# Mutating a minibinder against a Streptomyces hydrolase

The target was a hydrolase from Streptomyces.

Target sequence: MRAVLRKARAGAVVATAALLGLAGTVDAQALDADRARTTAVGAPSAAAAVDYETWKSDVDKVIDQALPYIQQRIQDGGGQKQAIVLDIDNTSLETYFQWFPPTPAVERVLELTRYASERGVGIFFITARPDLLEQVTRGNLVHVGYPITGLYQRPLGDVLGDPAEYKTAKRAEIESLGYTIIANIGNNESDLVGGHAERTFKLPDYDGQLS

Starting binder: GEEEKAFLKGRLDGMAKAMAKLKATIEENQAKHRADVAKFGFDDEDVKEIMASDDVEPEVSLIKYQVKAIQALQALQADMQWKFDVMLEYYLKL

Structure prediction before any mutation:
């Protein structure tokens, strides 16, 4: 045993917030039941619920910028093998507002991906959701009408890893298949940092309140 | 409706399969952790001290990682169980 180990103090290190590869949902009633019990006992106040209509309006503003750019890039593609990369939770699916399956598509994002897919653009999803949930995740995306060229979910062996590094590596992997990633769309900065896309589009996350 | 019930059944089946894999993964990580703790000669008090320390020695860092990873997987397991129970209750009422 190393000499630096002395008397232990009872200590628990919980890294839950950084490790949630599942889409957190504030709309989950059992999680809300825990909040309600906590609130009733004088626990910390819940963050104000994000207003759905405000969120949709903010999403519309971003997609209003993204769609003309994607239309032009498709037109100017010159035979490129093009791709769009998207996050899932609160980017492609309205997970904060309805976690219970089927989780609805983000309407404007669905329209954008179908438009691009019909014109030969590959549609790739890169999510921090655990890869053991691939069947459940794919089933919801298919059910709500998403075209899927590829779906990348985070392996459990990387459960404590950096989501941004994982997502950057997968964008590089998509490029290695011969794709030009013309757009990368996500609601969290970790979805967008690290390059490997011609342009990024940030959806609202209200300082992490959607997680 | 028949379509809603069939869809939800598929999600329940997929979730049950995922939960079984998660349970096995947790058990594998716990077994690895116990083996490494024994290999390094750490007792339970040493592990508690490790978790409270800023020590970055390779053995210490590995034990810290294992404990944190197991706790994260167990938190995931609890969340999946809760969601499964909610979906099952709704399914049985359809």

All structures, and every gain, loss or lack of change described here, were computed rather than measured.

## Helices 1 and 3 beside the target's loops

Round 1 introduced T25→L, L76→Y and M80→D, and predicted binding was sharply reduced. Binder T25 had rested on target L156, L76 on target P130, and M80 on target L132 and L133. The variant could not be placed reliably. Burying aspartate's charge against two leucines was a plausible cost, though any of the mutations could have contributed.

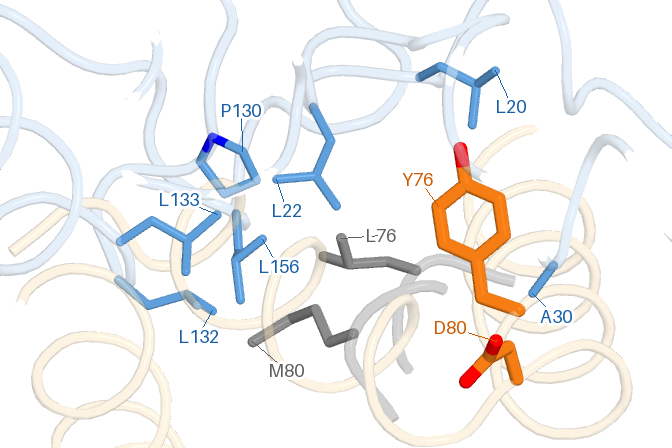
L76→Y and M80→D are overlaid on the earlier pose near target P130, L132 and L133, with old side chains gray, new ones orange and target residues blue. The close-ups each come from a single predicted structure, whose polar contacts are dashed; the text goes by what most predictions agree on, which may be fewer bonds.

In round 2, M51→I and A69→K made the modelled interaction stronger. Binder A69 had touched only target L160, whereas lysine also reached G157 and V159, probably because its long hydrocarbon stem could lie along that loop. In helix 2, I51 grazed target L19, where methionine had made no lasting contact. The pose also shifted, and binder R11 picked up target G139, so neither mutation could take sole credit. This design became the template.

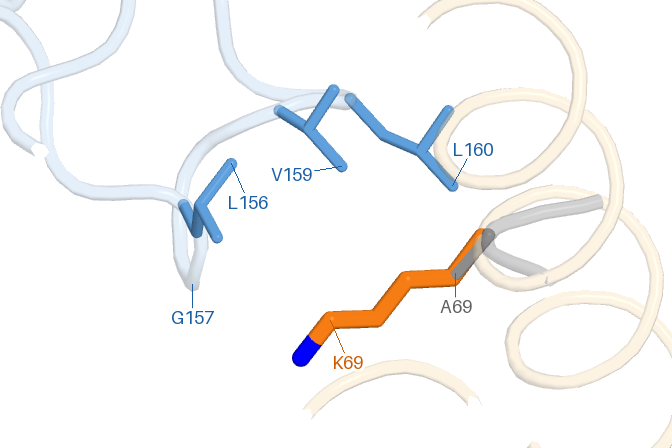
A69→K is shown beside target G157, V159 and L160, with the old binder overlaid on the new pose.

## Around the target's N-terminal helices

Round 3, with Q30→V and I51→E, greatly weakened the modelled interaction and left no dependable pose. Binder Q30 and I51 had only brushed target L20 and L19, respectively, and such light contacts did not explain so large a loss. The template stayed.

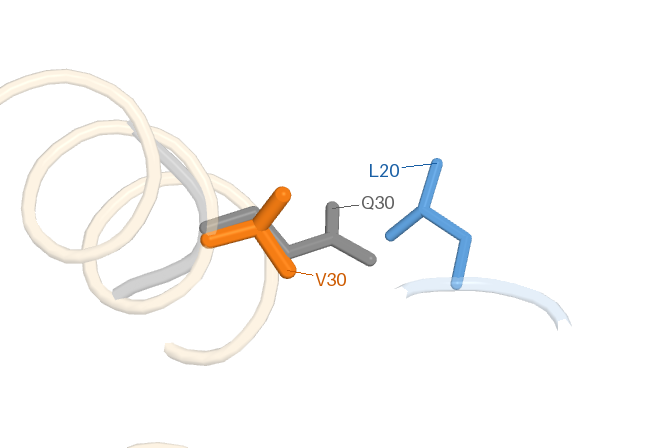
Q30→V is overlaid on the earlier pose beside target L20.

Round 4 paired L22→K with Q30→L, a combination expected to hurt badly. Binder L22 had nestled against target L132 and L156, while Q30 lay at the edge of target L20. No convincing complex emerged. Lysine may have been a poor fit between two leucines, but its effect was not tested alone.

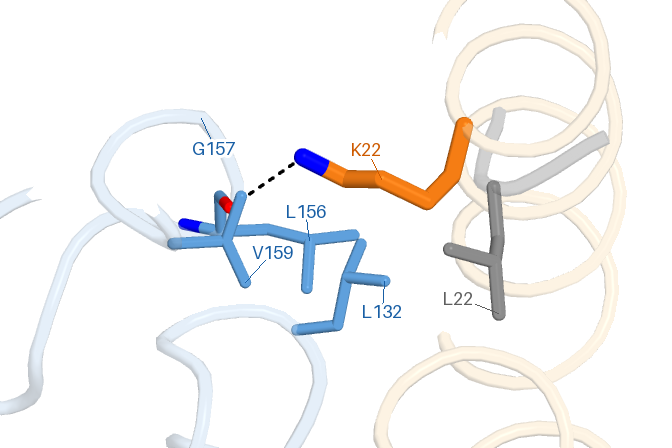
L22→K is shown with target L132, L156, G157 and V159.

V47→I, Q71→K and L73→F left predicted binding essentially unchanged in round 5. The larger F73 added target L156 to leucine's contact with V159. Position 47 lost its faint touch on target L19, and position 71 drifted from target L22 and A23 to V26. Even with a new hydrogen bond from binder E49 to the target's M1 backbone and a salt bridge from binder E57 to target R9, the variant did not displace the template.

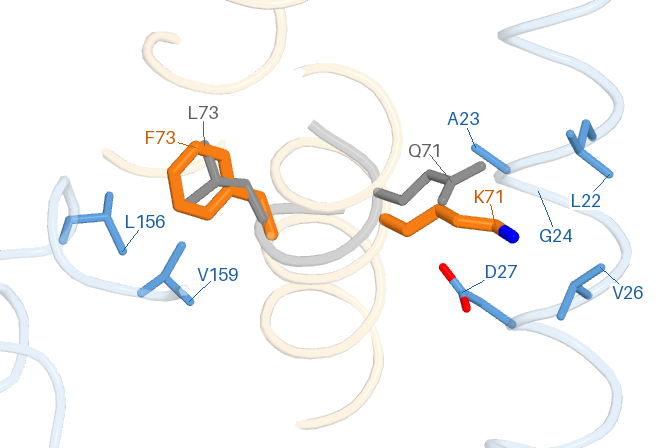
Q71→K and L73→F are shown with target A23, V26, L156 and V159.

Round 6 tried H33→F and E49→L, and the modelled interaction held steady. As the pose shifted, binder position 33 moved from target L19 to L20, and position 49 from target V4 to A8 and R9. Binder D43 gained a salt bridge to target R9 and V86 reached target P44, while F42 lost target A8. Contacts seemed to be traded without net benefit, and the template was kept.

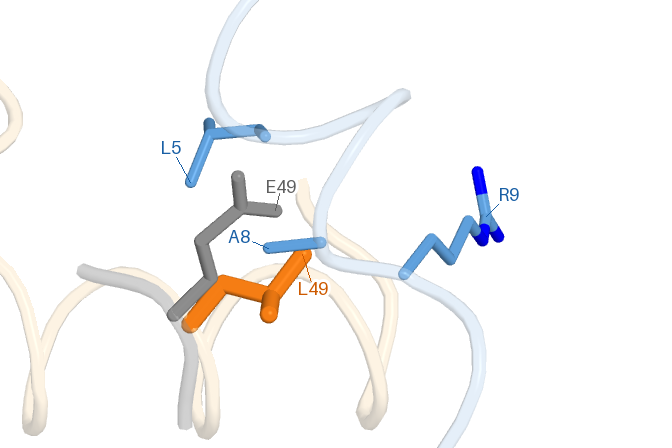
E49→L is shown near target L5, A8 and R9, with the old binder overlaid on the new pose.

## The target's W99–P101 loop

With L22→A and K83→V in round 7, predicted binding fell steeply and the pose became uncertain. Binder L22 had spanned target L132 and L156, and K83 had lain against the ring of target W99. Both replacements were shorter, so lost hydrophobic packing at either site was a reasonable explanation.

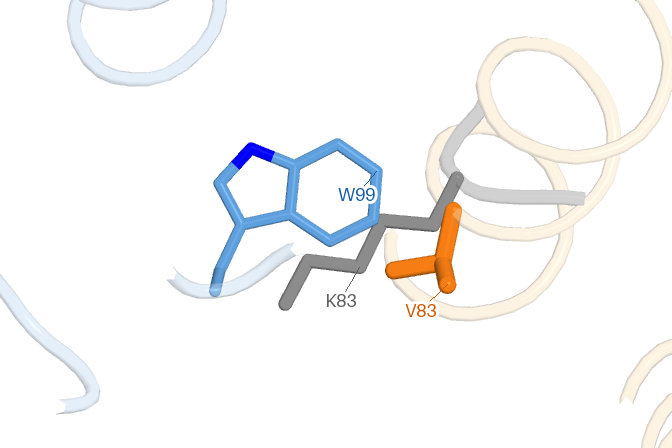
K83→V is overlaid on the earlier pose next to target W99.

The mutations of round 8, L8→Y and M87→H, were expected to hurt severely. Binder L8 had met target F100, and M87 had fitted against target W99, F100 and P101. The variant found no reliable placement. More rigid, more polar rings may have suited this greasy loop less well than leucine and methionine.

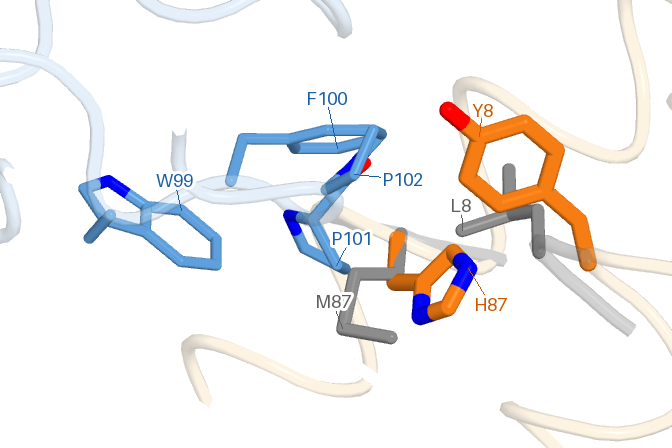
L8→Y and M87→H are overlaid on the earlier pose around target W99, F100 and P101.

## Helix 2 and the target's P130 and L156–L160 loops

Round 9 combined D43→E, K69→V and L76→N, and the modelled interaction became far weaker. In the template, D43 had contacted target V13, K69 had covered G157, V159 and L160, and L76 had sat on P130. Valine offered less reach and asparagine less nonpolar surface, but without a trustworthy pose these remained possible causes only.

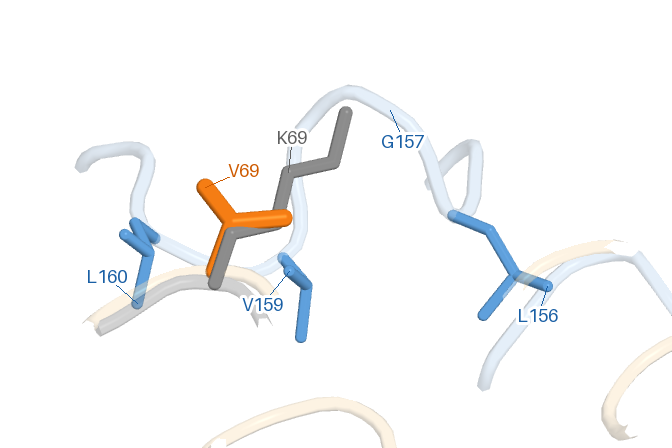
K69→V is overlaid on the earlier pose beside target G157, V159 and L160.

Predicted binding also dropped heavily in round 10, after L22→I, D46→E and E57→Q. Binder L22 had touched target L132 and L156, D46 target A8, and E57 target L5. These conservative swaps left no credible pose. All three variants altering binder L22 had now fared badly, suggesting that leucine's shape mattered, although each carried other mutations.

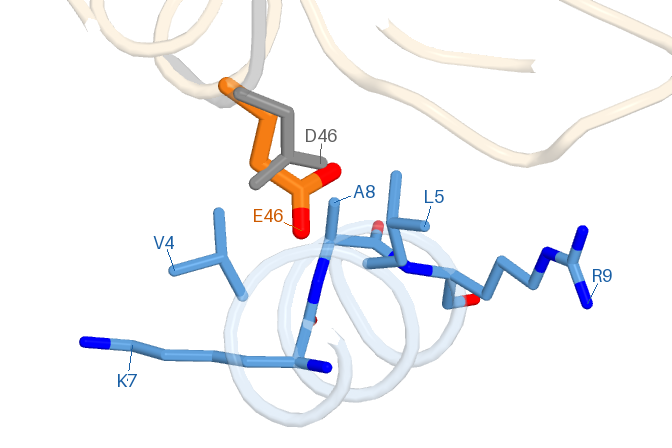
D46→E is overlaid on the earlier pose near target K7, A8 and R9.

Round 11 brought R34→E, I50→F and Y65→F, and predicted binding was greatly reduced. Binder R34 had leaned on target T16, I50 had skimmed L5, and Y65 had pressed against L160. The mutations reversed a charge, added bulk and removed a hydroxyl, and no settled pose remained to tell their effects apart.

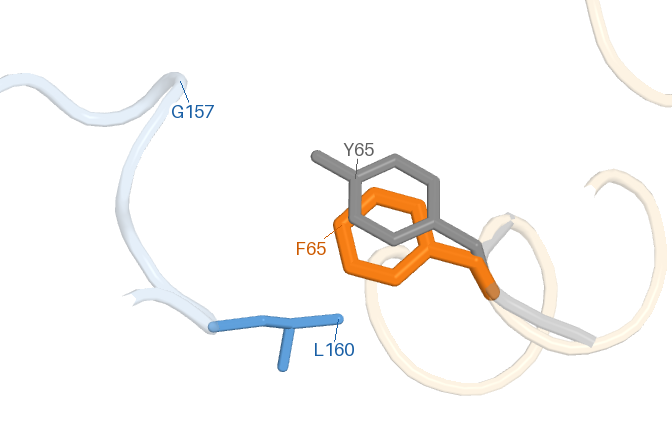
Y65→F is overlaid on the earlier pose beside target G157 and L160.

D44→Y and A72→E weakened the modelled interaction in round 12. Binder position 44 exchanged glancing contacts with target V13, V14 and A15 for packing on A18, while position 72 moved from target V159 to L160. Farther along helix 3, M80 lost target L133 and M87 lost W99. Glutamate beside a nonpolar loop may have unsettled that helix. Neither mutation was retained.

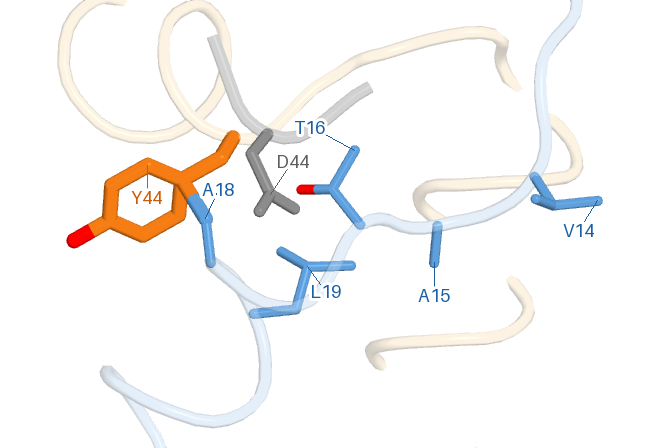
D44→Y is shown with target V14, A15 and A18.

## Helix 1 along target V136 and L156

Round 13 made R11→F, T25→F and I51→M, and predicted binding improved. Binder F11 kept arginine's contacts with target P101 and V136 but let go of G139. F25 covered target G157 as well as L156, and binder M15 gained target V136. Restoring M51 gave up a marginal touch on target L19. The two rings probably suited these nonpolar surfaces, though neither was tested separately. This variant became the template.

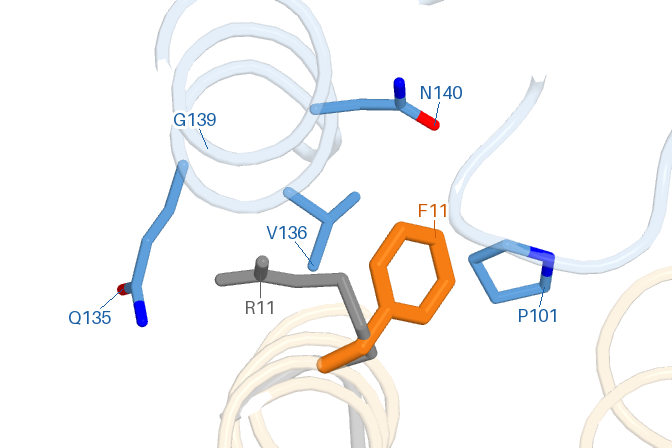
R11→F is shown against target P101, V136 and G139.

## The edges of the interface

Round 14 tested K69→L, Q71→F and W82→Y, with no appreciable change in predicted binding. Binder L69 only skimmed target L156, G157, V159 and L160, where lysine had packed against G157 and L160. Position 71 stayed on target A23, and position 82 left target R35 to graze W99. In the shifted pose, binder Y65 gained a hydrogen bond to the target's G157 backbone, while contacts with target M1, V4 and V159 were lost. Lysine thus appeared replaceable here, but the template stood.

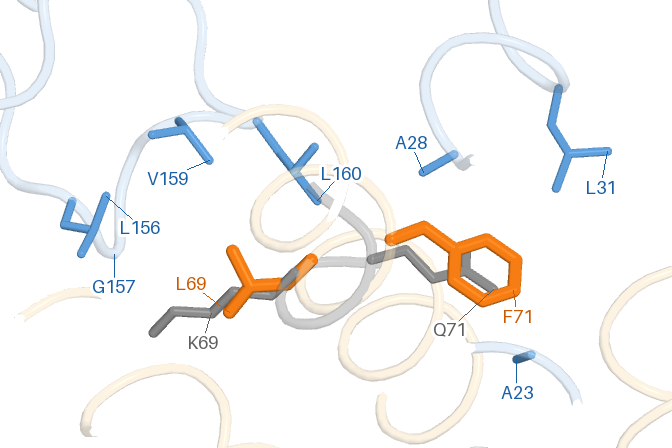
K69→L and Q71→F are shown with target A23, G157 and L160.

H33→Q and G41→F, in round 15, were expected neither to help nor to hurt. Binder position 33 gave up target L19 for faint contact with T25 and V26. F41 settled on target G11, whereas glycine had brushed A12 and V13. The pose moved, with binder R34 gaining target A23 and Y90 losing G42. These exchanges apparently balanced, and the template remained.

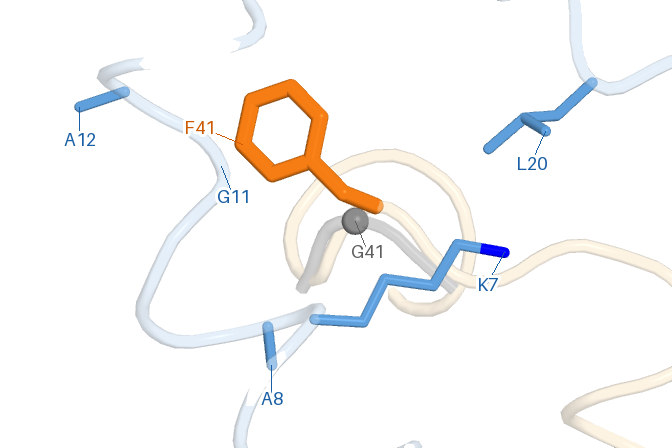
G41→F is shown near target G11 and A12, with the old binder overlaid on the new pose.

In round 16, F7→T and F42→W left the modelled interaction about as strong as before. Binder F7 had touched target P101, P102, N140 and H143, but threonine kept only P102. As the pose shifted, binder F11 gained target P102, G139 and N140, perhaps compensating. Position 42 moved from target V4 and A8 to L5, while binder E57 lost L5 and Y90 lost G42. The mutations were not carried forward.

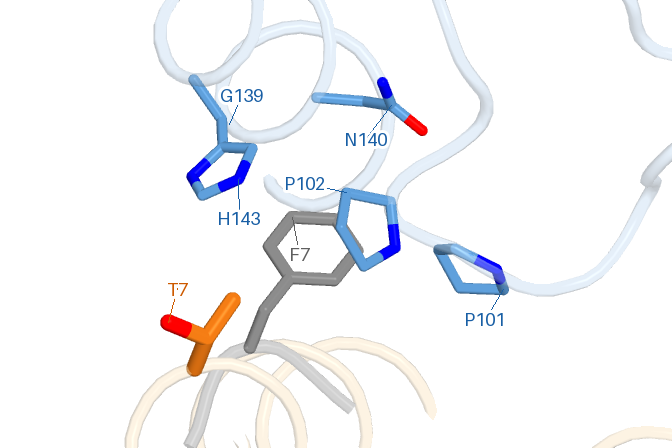
F7→T is shown with target P101, P102, N140 and H143.

## What the target wants from a binder

The best design came from round 13. It differed from the start by R11→F, T25→F and A69→K, and its predicted binding was far stronger.

Final binder: GEEEKAFLKGFLDGMAKAMAKLKAFIEENQAKHRADVAKFGFDDEDVKEIMASDDVEPEVSLIKYQVKKIQALQALQADMQWKFDVMLEYYLKL

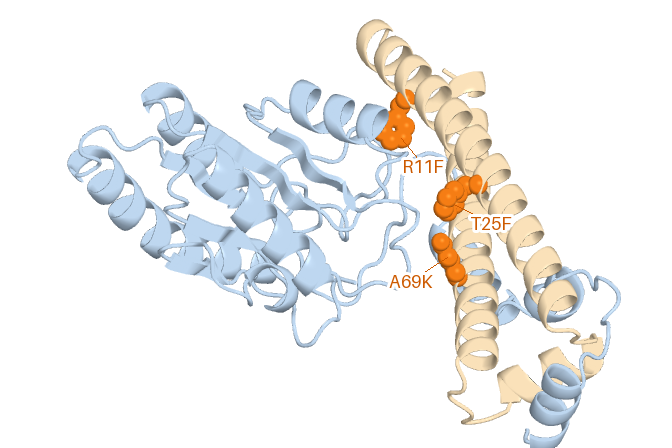
The final complex has the target in pale blue, the binder in pale orange and side chains differing from the start as orange spheres.

The predictions favored nonpolar packing from helices 1 and 3. Binder L8, V86, M87, Y90 and the stem of K83 covered the target's W99–P101 loop. Binder L22, L76 and M80 supplied aliphatic side chains for target P130, L132 and L133. Aromatic rings at binder positions 11 and 25 suited target P101 and V136, and L156 and G157, respectively. A long side chain at binder position 69 joined Y65, A72 and L73 along the target's L156–L160 loop.

The predictions argued against shortening or reshaping binder L22, or making positions 72, 76, 80 and 87 more polar, though that evidence came from combined mutations. Binder positions 7, 33, 41, 42, 47, 49, 71 and 82 tolerated the substitutions tried, and extra contacts around the target's N-terminus did not by themselves signal stronger predicted binding.